# Reshaping an antibody against RelE

Let's begin with an antibody Fv, its heavy chain lying across the target's strands and neighbouring loops, its light chain against a helix. That target is the bacterial addiction module toxin RelE.

Target: MAYRLRFSPAVNKQIRKLDRPVAARIKRYLMNLDLTNPRSSGKPLAGDGGFWRYRAGDYRILATISDEEIIVLVVAISHRRQVYRQK

Starting design: VH: QVQLQQSGPRLVRPSQTLSLTCAISGDTSGIGQPFWSWIRQSPSRGLEWLGRTLLVPGGFDDYAVSVKSRITVNPDTSRNQFTLQLNSVTPEDTALYYCAREHLSPSRGVFYFDYWGQGTLVTVSS VL: QSALTQPASVSGSPGQSITISCTGTSSDVEDLNYVSWYQQHPDKAPKVLLYELNKRPSGVSSRFSGSKSGNTASLTISGLQAEDQADYHCSSEVDVNKWVFGGGTKLTVL

Computed backbone of the complex, before any changes:
Amino acid sequence: MAYRLRFSPAVNKQIRKLDRPVAARIKRYLMNLDLTNPRSSGKPLAGDGGFWRYRAGDYRILATISDEEIIVLVVAISHRRQVYRQK
Amino acid sequence: QVQLQQSGPRLVRPSQTLSLTCAISGDTSGIGQPFWSWIRQSPSRGLEWLGRTLLVPGGFDDYAVSVKSRITVNPDTSRNQFTLQLNSVTPEDTALYYCAREHLSPSRGVFYFDYWGQGTLVTVSS
Amino acid sequence: QSALTQPASVSGSPGQSITISCTGTSSDVEDLNYVSWYQQHPDKAPKVLLYELNKRPSGVSSRFSGSKSGNTASLTISGLQAEDQADYHCSSEVDVNKWVFGGGTKLTVL
Repeated sequence: MAYRLRFSPAVNKQIRKLDRPVAARIKRYLMNLDLTNPRSSGKPLAGDGGFWRYRAGDYRILATISDEEIIVLVVAISHRRQVYRQK
Repeated sequence: QVQLQQSGPRLVRPSQTLSLTCAISGDTSGIGQPFWSWIRQSPSRGLEWLGRTLLVPGGFDDYAVSVKSRITVNPDTSRNQFTLQLNSVTPEDTALYYCAREHLSPSRGVFYFDYWGQGTLVTVSS
Repeated sequence: QSALTQPASVSGSPGQSITISCTGTSSDVEDLNYVSWYQQHPDKAPKVLLYELNKRPSGVSSRFSGSKSGNTASLTISGLQAEDQADYHCSSEVDVNKWVFGGGTKLTVL
């Protein structure tokens, strides 16, 4: 049974404001998820009841996966902060 | 239930780094994984969200645009705490600083701040 | 200038119902279905009263209710009591890395 992909209200607003190439990359990644097995990619974050994390280029995507409702809910998208360290 | 205990210096000189710690205790069982935020309050700007992280290895941080160049929020999973570092402070950074738990509503994927620390008044002056 | 506008103060007598407004002033706060409300007594941290516009956490009195009309969310306090004298803040998450708070409303009870 395939999970349905949903977006939180904040994520919907965020995607509309992203540069078009970035938004397209994130959307393409999410459209290519195996929604019959949403845990086949990405990784769980530490701790019970936690988020599932996916990566699309330099972006981290957080979701909750409800097996009871059969929903993958994207709740946050964040750019990886590049750490520049001077010697 | 969940308690947030803040600590850190209350007086910081201009150009220095403001550092605060928020220690988490109490019963967190049955709760989804929250974000952990820093929020400050001043008479001129009211409540102002600064940034957040997840309490996981490597974190998951987001920062307000107004402070993004100066702020770091660090998780410390081994001590069940997280810190605020705000670099290059000015008197405009004088405020009452709160840590808060940013809890996920299960029905809609909406967050809200359900537990707050006691507050730390930080004064930035010479 | 916050994207959420609240009146600076509101007053009422014990037993009355009062309403505190929170108006979105930009496109980022067009959908007020997800506003949350916080009560703050003097020298205390804020405490959540409502989330998702009108939902109450456990332990919050049913005297507190939320609604919206158009671009304005409202907190209503029925049966006003002396301990309701506090500051009230609305907030909304406009995207995952931006929270907005209203300027706050000071409620005075006679």

Every structure and binding verdict here comes from computation rather than experiment. Binder residues carry H: or L:, numbered sequentially along each chain; target residues have no prefix.

At the centre, H:F35 and H:F60 rest against L62 and A76, while H:L54 meets F51. Farther out, H:D61 forms salt bridges with R60 and R81, and L:D28 and L:D95 pair with K17.

## Step 1: H:P106R

Following H:P106R, the complex shows improved predicted binding. The proline in CDR-H3 makes no lasting contact, whereas arginine just reaches G49, T64 and L73. Extra reach or a freer backbone may help. This becomes the current lead.

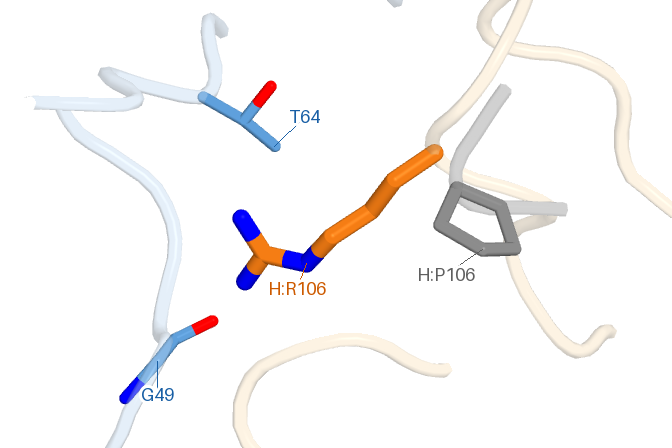
H:P106R, with the old side chain gray, the new one orange, and target residues G49 and T64 blue. Each close-up shows one of several predicted models, with close polar atoms joined by dashes; the text goes by what most predictions agree on, which may be fewer bonds.

## Step 2: H:R106H/L:D95E/L:N97Y

With H:R106H/L:D95E/L:N97Y, predicted affinity goes down. Histidine keeps only a faint touch on L73. In CDR-L3, glutamate trades packing against Q14 for a K17 salt bridge, and tyrosine brushes Q14 and I77. We cannot single out a culprit, and we keep none of them.

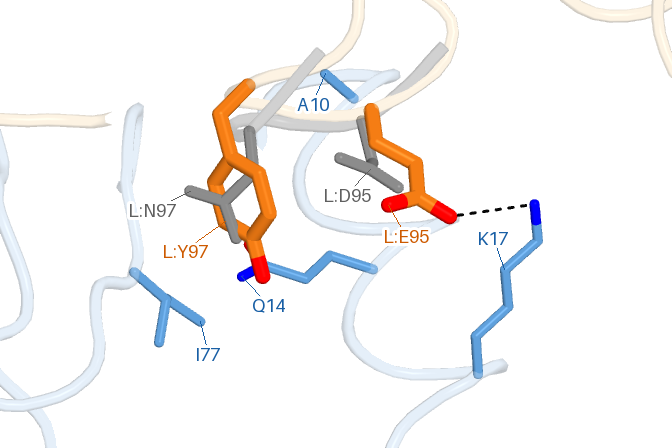
L:D95E/L:N97Y with target residues A10, Q14, K17 and I77.

## Step 3: H:G109L/L:D31E/L:V96R

H:G109L/L:D31E/L:V96R, compared with the current lead, is predicted to reduce affinity sharply. Beforehand, H:G109 grazes S8, L73 and V75, L:D31 grazes K13, and L:V96 has no stable partner. The variant cannot be placed reliably, so crowding by leucine is only a guess. We discard it.

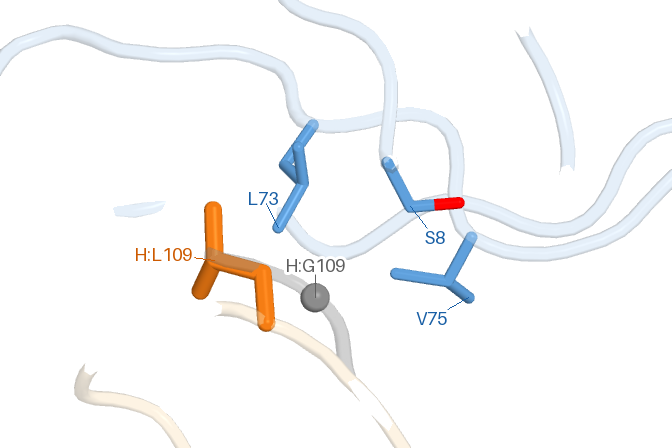
H:G109L with target residues S8, L73 and V75.

## Step 4: H:Q33K

Next to the current lead, the H:Q33K variant is expected to bind worse. This CDR-H1 glutamine hydrogen-bonds to the G49 backbone; lysine instead lies against G50, F51 and T64. That trade apparently doesn't pay here, even with L:D95 gaining a salt bridge to K17. Glutamine stays.

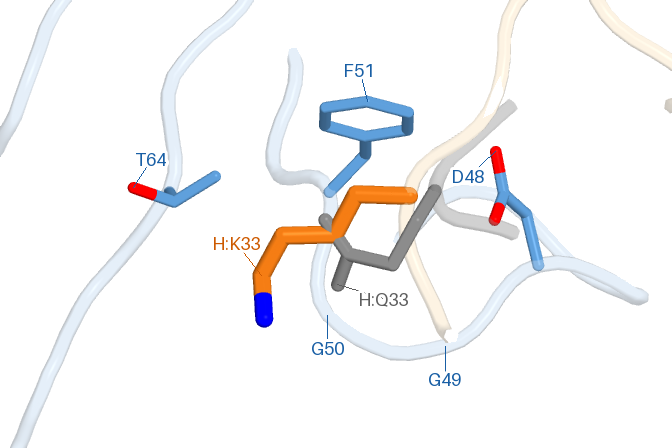
H:Q33K with target residues D48, G49, G50, F51 and T64.

## Step 5: H:R108I

Following H:R108I, modelled binding is about unchanged. Arginine and isoleucine both skim S8, P9 and L73, suggesting that charge matters little at this edge of CDR-H3. We keep arginine.

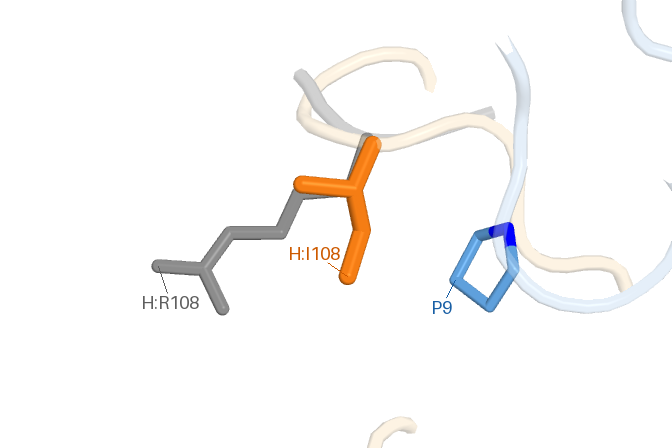
H:R108I with target residue P9.

## Step 6: H:L54A

For H:L54A, the affinity prediction moves up. Shortening this CDR-H2 leucine removes its packing against F51 and L62, and H:D61 loses its R60 salt bridge. However, H:F60 picks up R53 and I61, so perhaps the extra room lets that ring settle differently. We carry alanine forward.

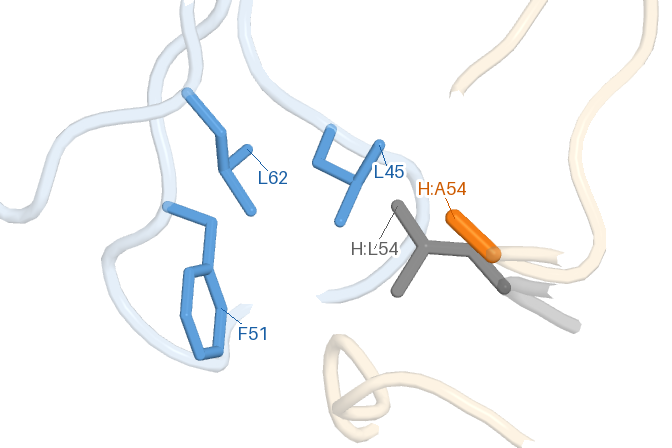
H:L54A with target residues L45, F51 and L62.

## Step 7: H:Q33K

H:Q33K, now alongside H:A54, is predicted to weaken binding greatly. In the current lead, glutamine has no persistent contact, and lysine only brushes F51. Elsewhere, the H:G59 backbone gains a hydrogen bond to R60, and L:V96 meets Q14. These contacts don't explain the drop. We leave the substitution out.

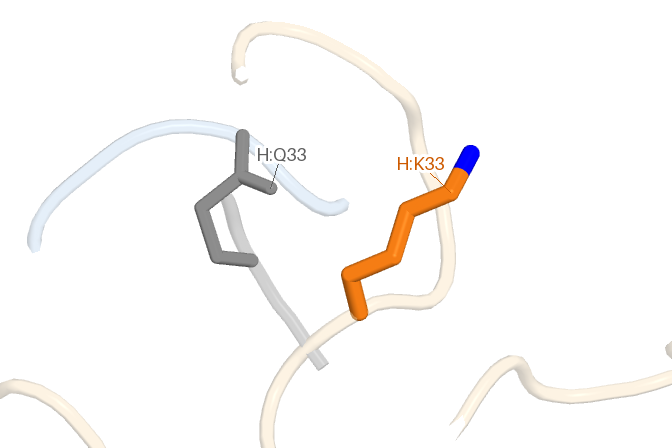
H:Q33K, with no target residue close enough to draw.

## Step 8: H:P34A

Against the current lead, the H:P34A variant is expected to bind far worse. Proline has no regular target contact and alanine scarcely reaches F51, yet the pose shifts. H:Q33 engages G49 and H:F35 gains F51, while H:F60 loses R53 and I61 and H:L104 loses F51. Proline's rigidity may position CDR-H1 in this setting, and we retain it.

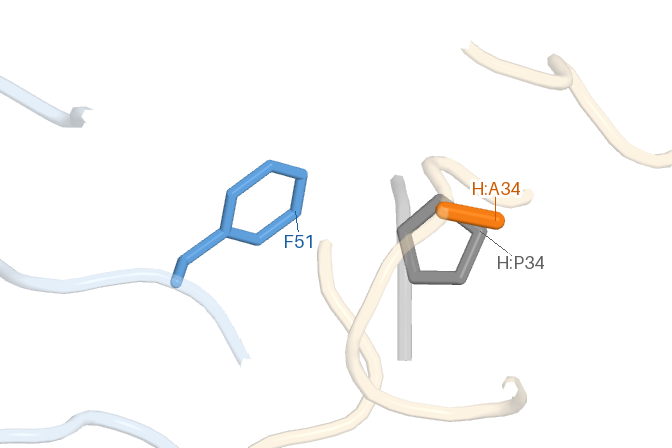
H:P34A with target residue F51.

## Step 9: L:S92G

Following L:S92G, the complex shows impaired predicted binding. Neither residue holds the target, but glycine may loosen CDR-L3. The L:E93–A10, H:F60–R53 and H:D62–S78 contacts disappear, while H:G59–R60 and L:V96–Q14 appear. Serine stays.

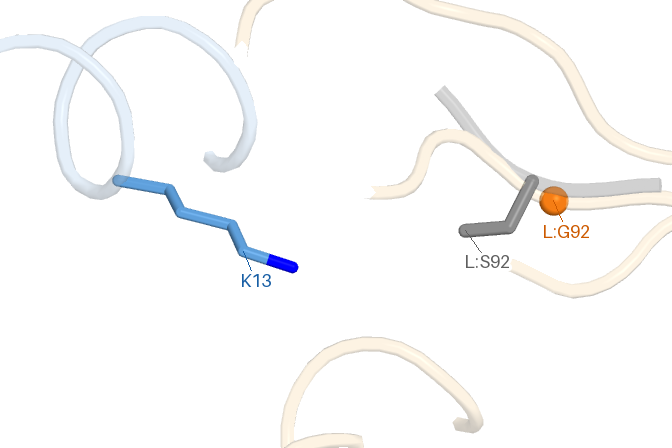
L:S92G with target residue K13.

## Step 10: H:G32M

With H:G32M, computed affinity is roughly flat. Glycine in CDR-H1 grazes G49 and F51, while methionine settles against L45 and A46. The cost of ordering a long side chain may offset that packing. The current lead stands.

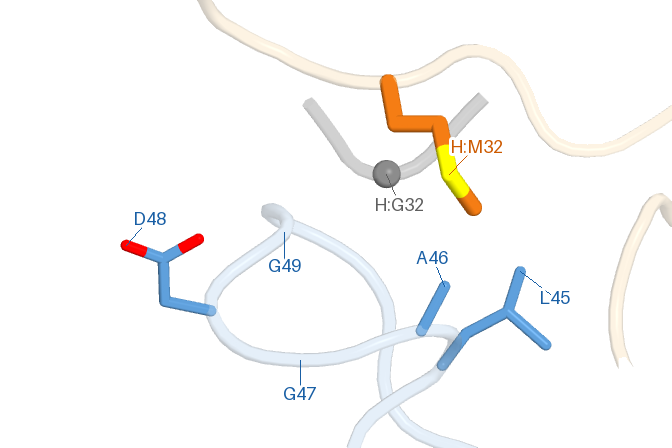
H:G32M with target residues L45 through G49.

## Step 11: H:Q33K/H:L55M/H:R108K

H:Q33K/H:L55M/H:R108K, compared with the current lead, is predicted to cut affinity severely. Of the original residues, only H:R108 keeps even light contact, with S8, P9 and L73. The variant has no dependable pose, so the cause remains unclear, and we drop it.

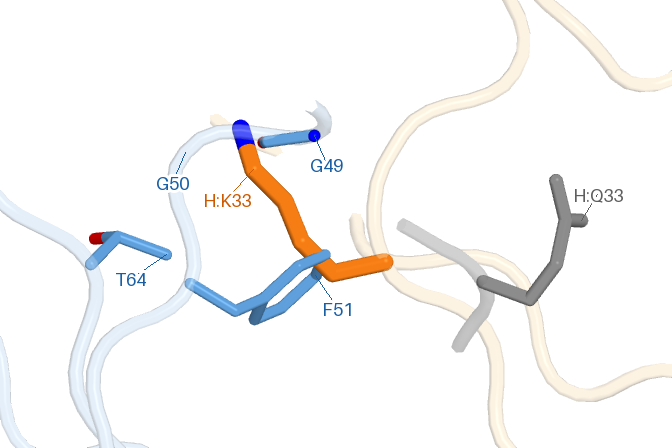
H:Q33K, laid onto the earlier design's pose, with target residues G49, G50, F51 and T64.

## Step 12: H:F35S

Next to the current lead, the H:F35S variant is expected to bind far worse. Phenylalanine covers L62 and A76, a nonpolar patch on the strands. With small, polar serine, no reliable placement emerges, which suggests that the ring is an anchor. We keep it.

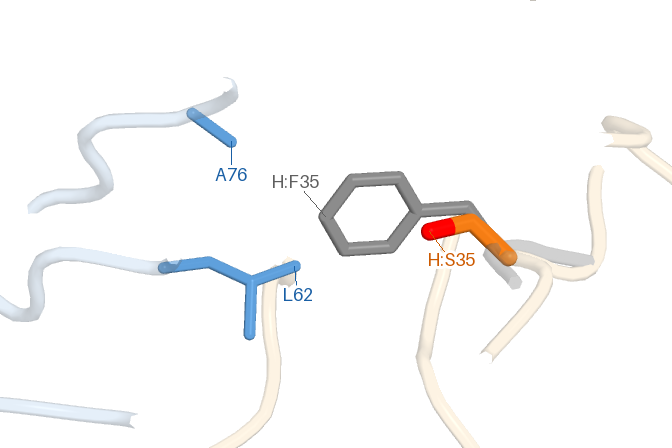
H:F35S, laid onto the earlier design's pose, with target residues L62 and A76.

## Step 13: L:K98E

After L:K98E, modelled binding is weaker. This CDR-L3 lysine lightly touches Q14 and I77, and glutamate loses both. Another negative charge near L:E93 and L:D95 might also disturb the loop. Lysine remains.

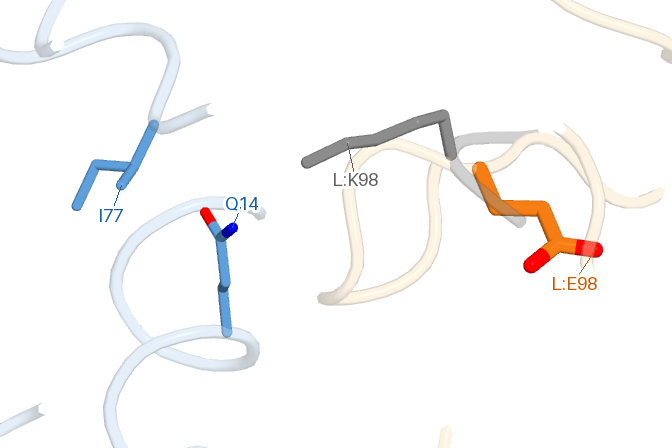
L:K98E with target residues Q14 and I77.

## Step 14: L:D31S

For L:D31S, predicted affinity holds about level. Either side chain in CDR-L1 just grazes K13. Nearby, L:D28 exchanges its backbone hydrogen bond to K13 and its K17 salt bridge for a K13 salt bridge, possibly compensating. We stay with aspartate.

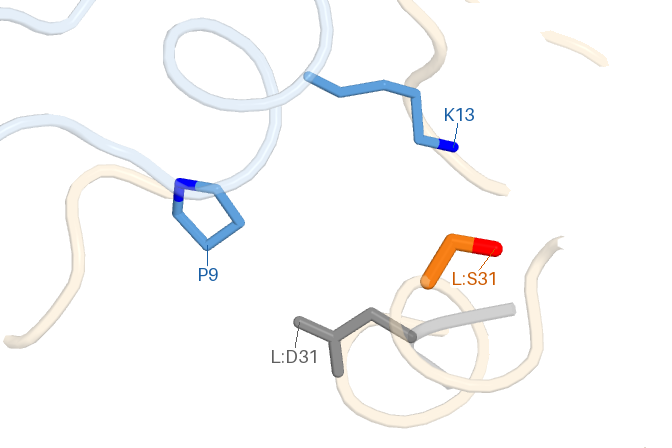
L:D31S with target residues P9 and K13.

## Step 15: H:Q33K/H:P34A/H:A54L

H:Q33K/H:P34A/H:A54L, compared with the current lead, is predicted to enhance affinity. None of the outgoing residues holds the target. Now lysine hydrogen-bonds to the D48 backbone and lies along G49 and G50, alanine brushes F51, and leucine again covers F51 and L62. H:D61 regains its R60 salt bridge and H:F111 meets F51, although H:F60 loses I61 and H:L104 loses V75.

Notice that this sequence differs from the step 4 variant only by H:P34A. So alanine, costly in step 8, helps alongside H:K33 and H:L54, perhaps by freeing the loop to aim lysine at D48. We carry all three forward.

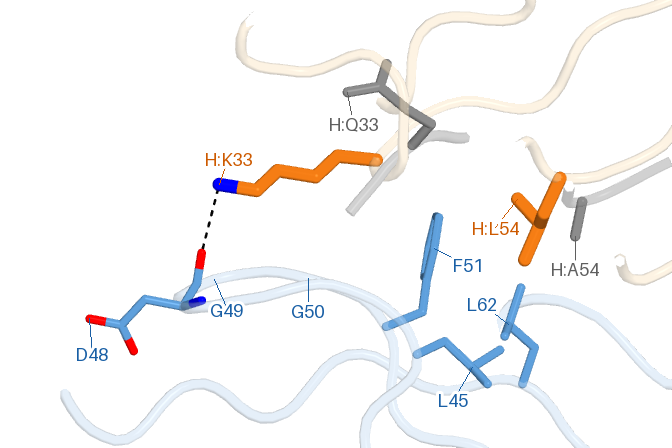
H:Q33K/H:A54L with target residues L45, D48, G49, G50, F51 and L62.

## Step 16: L:D95A/L:W99H

Next to the current lead, the L:D95A/L:W99H variant is expected to bind better. Alanine gives up aspartate's K17 salt bridge, keeps packing against Q14 and K17, and adds K13, plausibly fitting their hydrocarbon stems. Neither L:W99 nor L:H99 makes lasting target contact, and H:L104 recovers V75. We cannot divide the credit, and both substitutions stay.

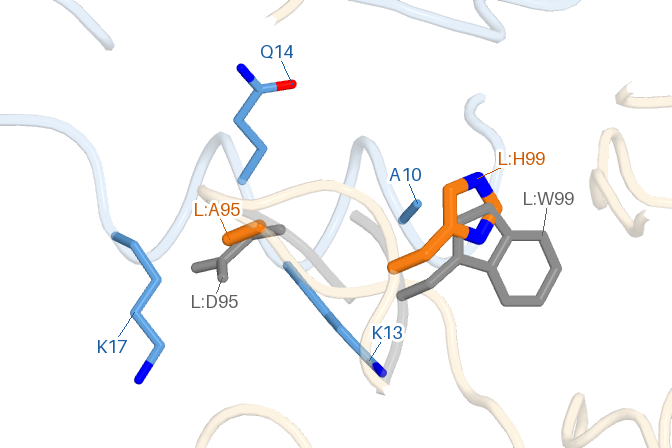
L:D95A/L:W99H with target residues A10, K13, Q14 and K17.

## What RelE wants from a binder

The best design carries H:Q33K/H:P34A/H:P106R/L:D95A/L:W99H. It has a confidently modelled interface and is predicted to bind far better than the start.

Final design: VH: QVQLQQSGPRLVRPSQTLSLTCAISGDTSGIGKAFWSWIRQSPSRGLEWLGRTLLVPGGFDDYAVSVKSRITVNPDTSRNQFTLQLNSVTPEDTALYYCAREHLSRSRGVFYFDYWGQGTLVTVSS VL: QSALTQPASVSGSPGQSITISCTGTSSDVEDLNYVSWYQQHPDKAPKVLLYELNKRPSGVSSRFSGSKSGNTASLTISGLQAEDQADYHCSSEVAVNKHVFGGGTKLTVL

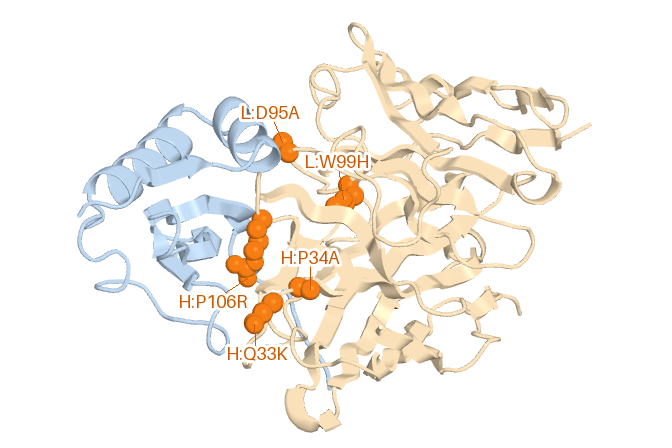
The whole final complex, target pale blue and binder pale orange, with side chains that differ from the start as orange spheres.

So what do the predictions favor? They favor a hydrophobic centre: aromatic H:F35 and H:F60 over L62 and A76, with H:L54, H:L104 and H:F111 around F51, though H:L54's value depends on its neighbours. Acidic H:D61 and H:D62 secure R60 and S78. Long hydrogen-bond donors, H:K33 and H:R106, reach the backbone of D48 and G49, with lysine favored only in company with H:A34 and H:L54. Along the helix, small L:A95, paired with L:H99, is preferred even without the K17 salt bridge.

The predictions argue against serine in place of H:F35, glycine in place of L:S92, and charge reversal at L:K98. They also warn us against judging a CDR-H1 substitution apart from its neighbours.